# Editing a minibinder against an Enterococcus ArpU family regulator

The target is an ArpU family phage packaging/lysis transcriptional regulator from Enterococcus, possibly a single domain of it.

Target sequence: MNILENIDIKQTRKNARRLLKRYRNLERLVGPVKIDFSVMTVTKNLKFTIDSQNEEIIEAISTRDSVIDALTRLSRIHFQVLYYSYCFPNKITMYQIGEKLGYSDRTIERMKAVALVEFAEAYKSGELISRTK

The starting minibinder, 71 residues long: MDSLKFDGPAKLKAENYVNGRLQKYKAEVKQKDLPLVQKIFNMYGGWKVRVEVNEDYYYELEDGELVLKKK

All structures here are modeled, and the effects on binding are estimates untested by experiment.

The binder lays its second strand alongside a target strand, with binder K24 and K26 making backbone hydrogen bonds to target V42, K44 and L46. Side chains reinforce the pairing: binder R21 rests on target M40, binder Q23 hydrogen-bonds to target K44, and binder Y25 lies against target K44, L46 and D65, hydrogen-bonding to the last.

Further along, binder A27, V29, D33, L36, V37 and I40 gather around target F48. From the binder's first helix, L36, K39 and M43 cover target I58, and K39 forms a salt bridge with target E55.

## 1. Q23D

Q23D is predicted to weaken binding sharply. The glutamine on the binder's pairing strand hydrogen-bonds to target K44, and with aspartate the complex has no reliable arrangement. A carboxylate should suit a lysine, but this shorter side chain may fail to reach it.

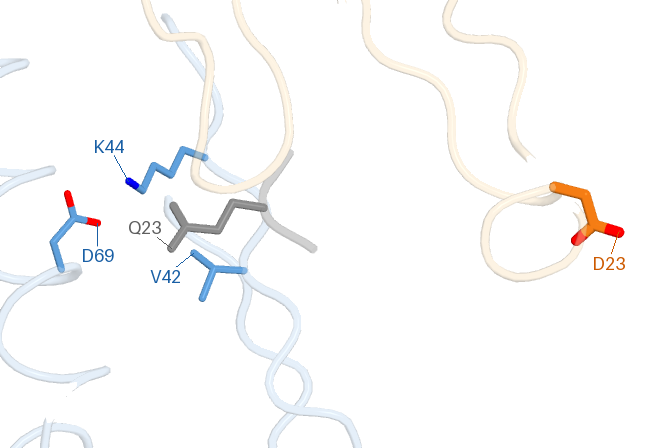
Q23D laid onto the earlier design's pose, with the old side chain in gray, the new one in orange, and target V42, K44 and D69 in blue. In every panel, a dashed line is a polar contact in that particular model; the text goes by what most predictions agree on, which may be fewer bonds.

## 2. Q23W/K24L/I40V

With Q23W/K24L/I40V, predicted affinity falls far below that of the start. The original side chains meet target K44, T43 and F48, respectively, whereas the variant cannot be placed with confidence. Both strand and helix change, so no single edit can be blamed.

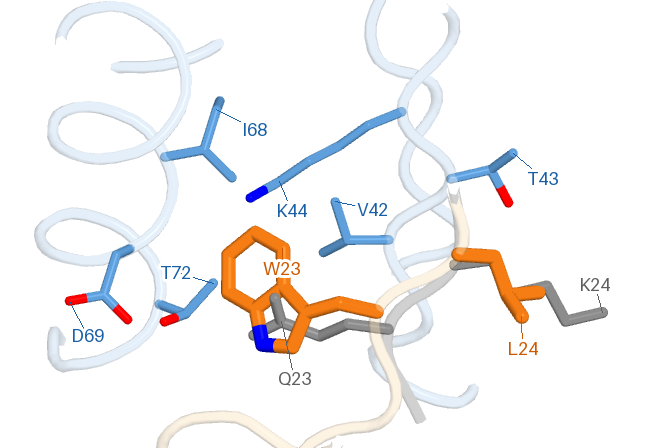
Q23W and K24L with target V42, T43, K44, I68, D69 and T72.

## 3. Y25R

Y25R brings a large fall in predicted affinity. Arginine could in principle pair with target D65, yet no convincing complex emerges. A flexible, charged chain is probably a poor substitute for a ring that lies against target L46 and the positively charged K44.

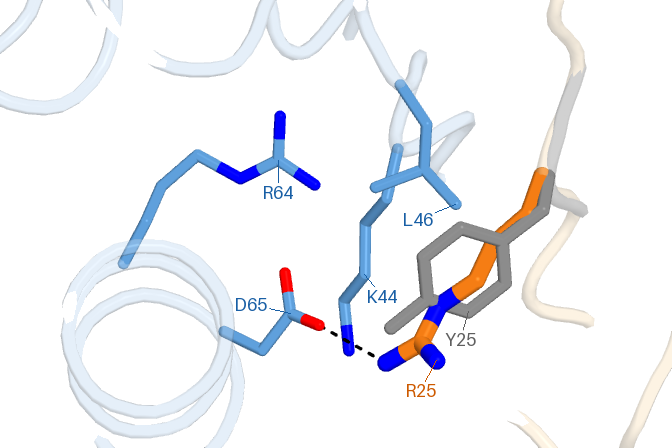
Y25R beside target K44, L46, R64 and D65.

## 4. Y44H

Y44H leaves predicted binding essentially unchanged and is not kept. The tyrosine, on the binder's first helix, only grazes target S62, and histidine makes no persistent contact, so there seems little to lose.

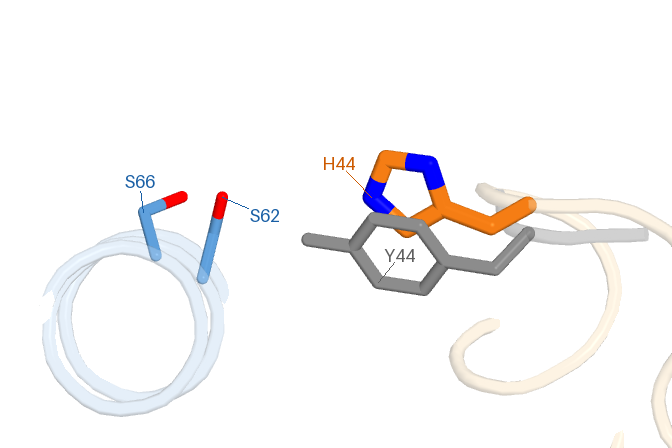
Y44H with target S62 and S66.

## 5. V29I

V29I is predicted to weaken binding, leaving the start as the best design so far. Both side chains reach from the binder's strand to target F48. Isoleucine's shape may fit less comfortably, but the contacts do not explain the loss.

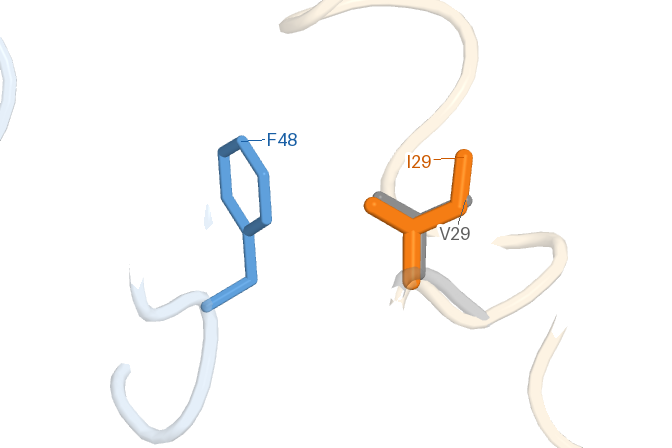
V29I next to target F48.

## 6. Y25H

Predicted affinity rises with Y25H, and the edit is carried forward. Histidine still lies against target K44 and L46 and hydrogen-bonds to D65, while binder Y44 takes over the packing against that aspartate. The smaller polar ring may preserve the useful interactions while making room for the helix residue.

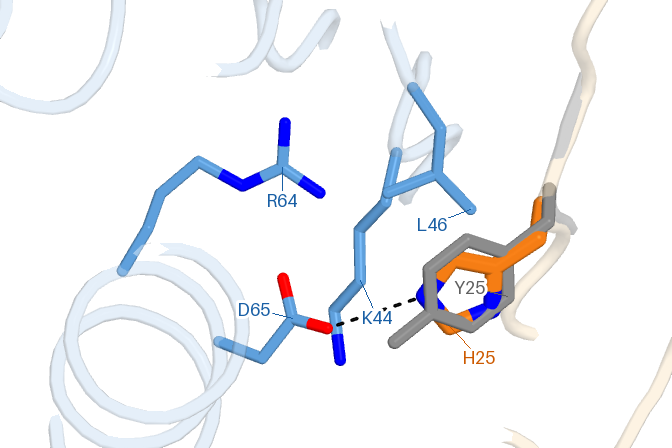
Y25H among target K44, L46, R64 and D65.

## 7. H25N/K26P/L36V

H25N/K26P/L36V is predicted to weaken binding greatly relative to the Y25H design, and its placement becomes uncertain. Proline lacks the amide hydrogen that binder K26 offers in pairing with target K44 and L46, making it a natural suspect. However, the binder also loses its ring at 25 and shortens a side chain touching target F48 and I58, so the causes cannot be separated.

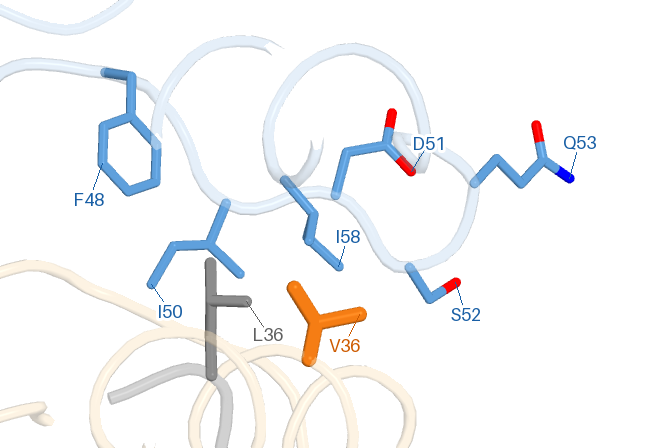
L36V with nearby target residues, including F48 and I58.

## 8. A27V

A27V sends predicted affinity steeply down. In the best design so far, this strand alanine sits against target L46; with valine, no dependable binding mode appears. The site may have room for little more than a methyl group.

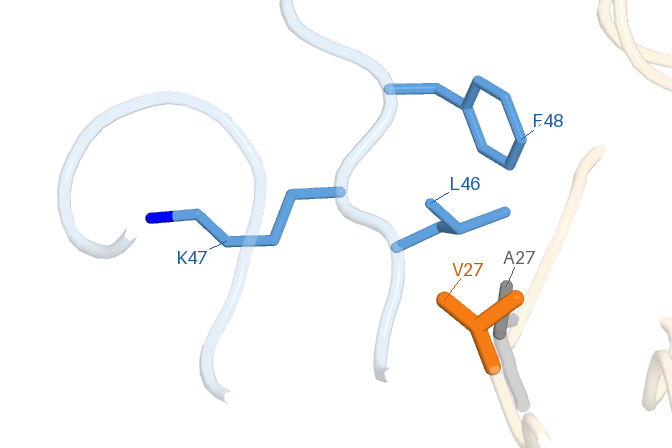
A27V laid onto the earlier design's pose, with target L46, K47 and F48.

## 9. N19D

For N19D, the prediction is much weaker binding. The asparagine, in a binder loop, rests against target R73, so an acid looks attractive, yet the variant has no well-defined position on the target. Repulsion from nearby target D69 is one possible reason.

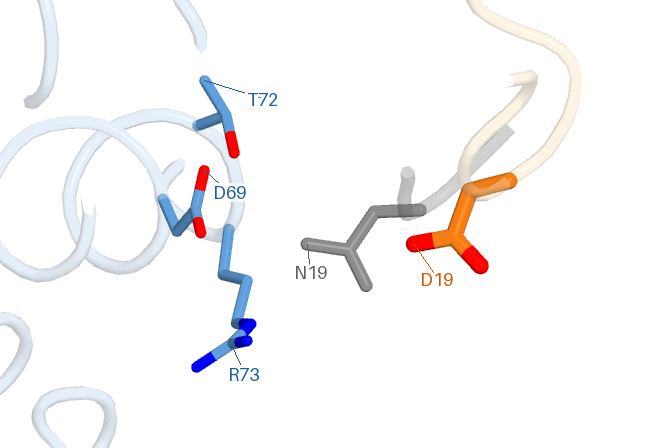
N19D near target D69, T72 and R73.

## 10. F41M

Predicted affinity falls markedly with F41M. The phenylalanine only brushes target L46, and methionine holds no lasting contact, a difference that hardly explains so large a loss. The ring might instead help seat the binder's helix within its own fold.

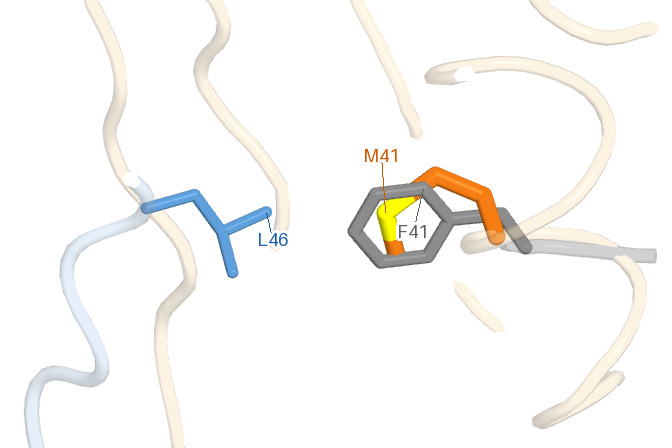
F41M with target L46.

## 11. K24Y

K24Y is predicted to strengthen binding and joins Y25H in the best design so far. Tyrosine keeps the backbone hydrogen bonds to target V42 and K44 and the contact with T43, while binder N19 gains a hydrogen bond to the backbone of target D69. The unchanged local contacts offer no clear explanation, though tyrosine favors strands and may cover T43 better.

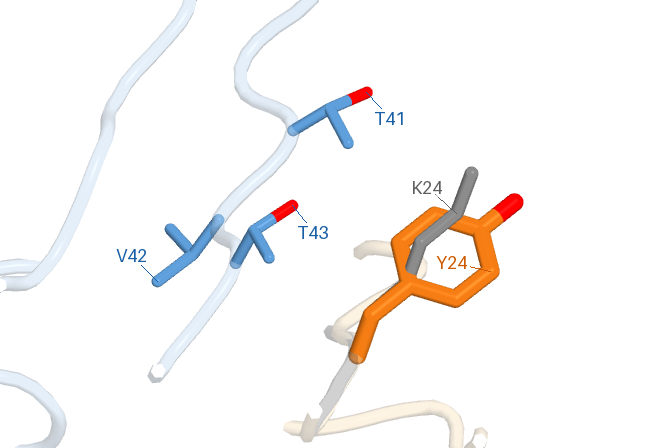
K24Y alongside target T41, V42 and T43.

## 12. Q23E

Predicted affinity holds level with Q23E, so glutamine stays. Contact with target V42 persists and the hydrogen bond to target K44 becomes a salt bridge, but the new charge lies near target D69, perhaps cancelling the gain. Aspartate's much poorer showing, albeit in an earlier background, suggests that reach matters here.

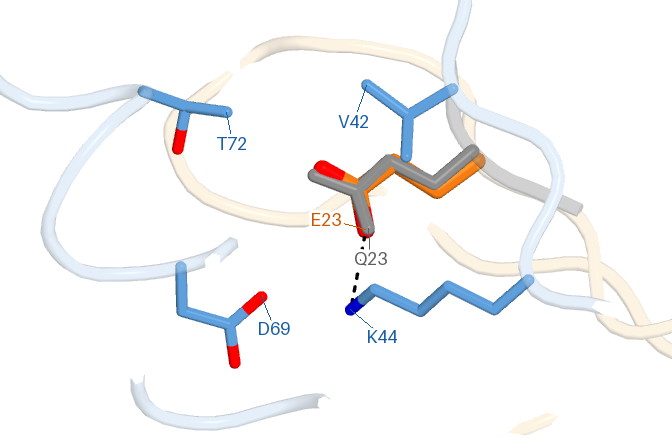
Q23E with target V42, K44, D69 and T72.

## 13. Y24I

Y24I is predicted to weaken binding severely. Tyrosine pairs with the target strand and covers its T43, whereas the isoleucine variant finds no trustworthy fit. Isoleucine also favors strands, so that preference is not enough. Its branching near the backbone, which both lysine and tyrosine lack, may be the difficulty.

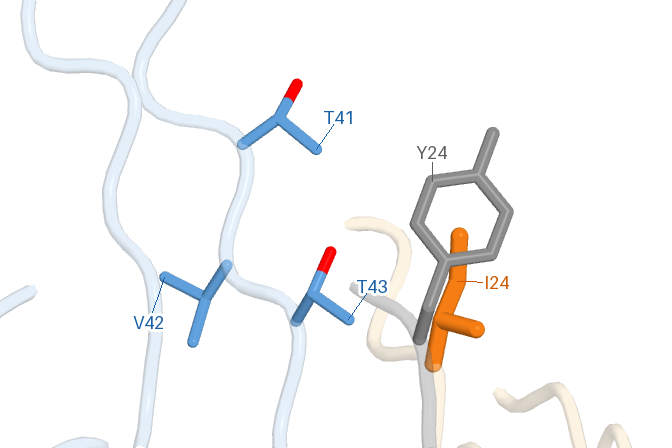
Y24I beside target T41, V42 and T43.

## 14. K26V

K26V makes no appreciable difference to predicted binding and is not retained. Valine preserves the backbone bonds to target K44 and L46 and the contact with T43, and also touches target N45. The backbone appears to do most of the work at this position.

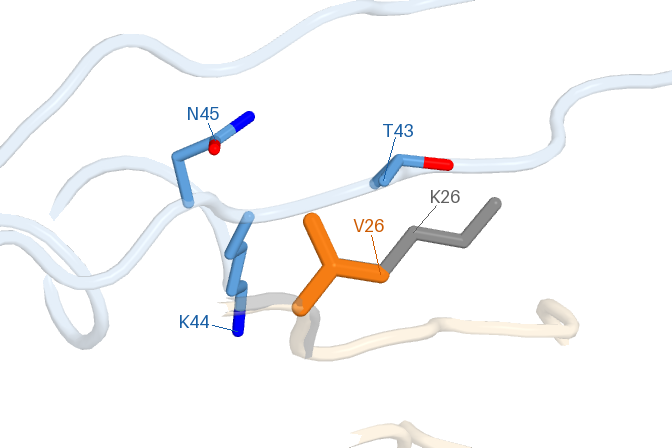
K26V with target T43, K44 and N45.

## 15. R21A/Q23G/H25N

Together, R21A/Q23G/H25N cause a steep fall in predicted affinity, with no credible docking arrangement. The edits trim side chains that meet target M40, V42, K44, L46 and D65, and glycine may loosen the strand. Any relief of repulsion between binder R21 and target R76 seems outweighed, though the individual effects are unresolved.

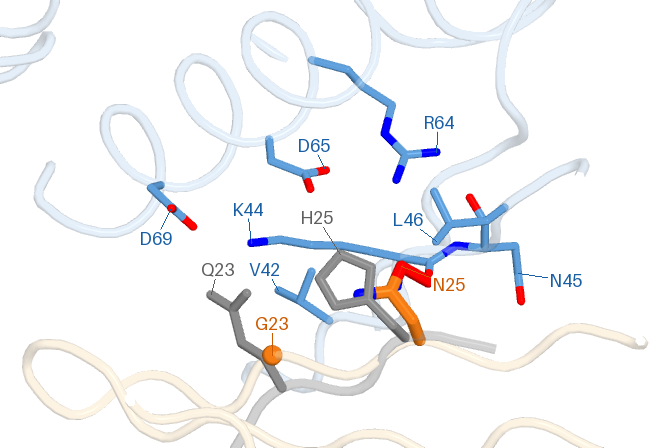
H25N and Q23G with target residues including V42, K44, L46 and D65.

## 16. H25Y/V29F/Y44L

H25Y/V29F/Y44L is predicted to strengthen binding over the K24Y/Y25H design, and all three edits are kept. Restored binder Y25 both lies against and hydrogen-bonds to target D65, while binder L44 gives up the contacts Y44 made there. Binder F29 meets target F48, possibly offering an aromatic fit that valine and isoleucine cannot. Elsewhere, binder R21 gains a hydrogen bond to the backbone of target T72, and binder N19 loses its bond to target D69. The gain belongs to the combination.

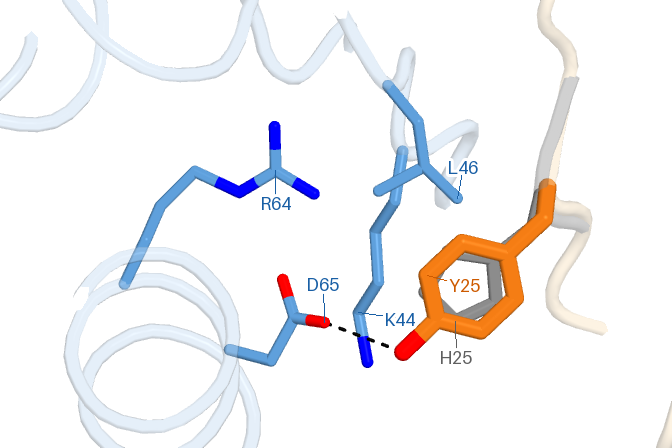
H25Y with target K44, L46, R64 and D65.

## The final design and what the target favors

The best design overall: MDSLKFDGPAKLKAENYVNGRLQYYKAEFKQKDLPLVQKIFNMLGGWKVRVEVNEDYYYELEDGELVLKKK

It differs from the start by K24Y/V29F/Y44L, has a confidently modeled interface, and is predicted to bind far more strongly.

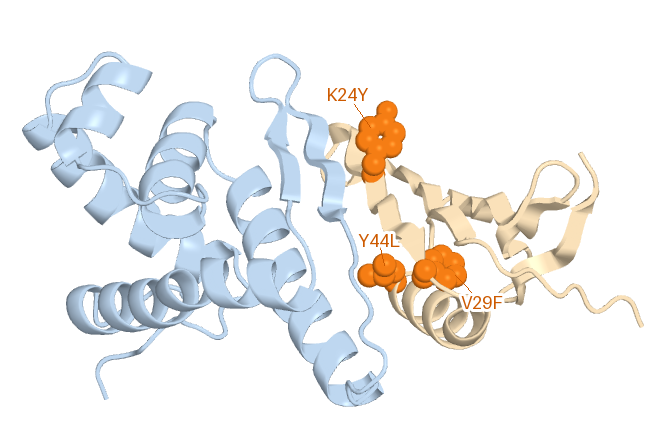
The whole final complex, with the target in pale blue, the binder in pale orange, and side chains that differ from the start as orange spheres.

The predictions favor a binder strand whose residues 22, 24 and 26 pair through their backbones with target V42, K44 and L46. Along it, they favor a long polar side chain at 23 for target K44, tyrosine at 24 over target T43, a hydrogen-bonding ring at 25 for target D65, and a small alanine at 27 against target L46. Binder position 26 accepts lysine or valine, while proline would be expected to disrupt the pairing.

The other anchor is largely hydrophobic: binder F29, D33, L36, V37 and I40 surround target F48, and binder L36, K39 and M43 cover target I58. Binder N19 and F41 are worth keeping despite their modest contacts, whereas binder position 44 appears more tolerant. The predictions argue against aspartate at binder positions 19 or 23 and arginine at 25, even with an opposite charge nearby, and against isoleucine at 24 or 29 and valine at 27.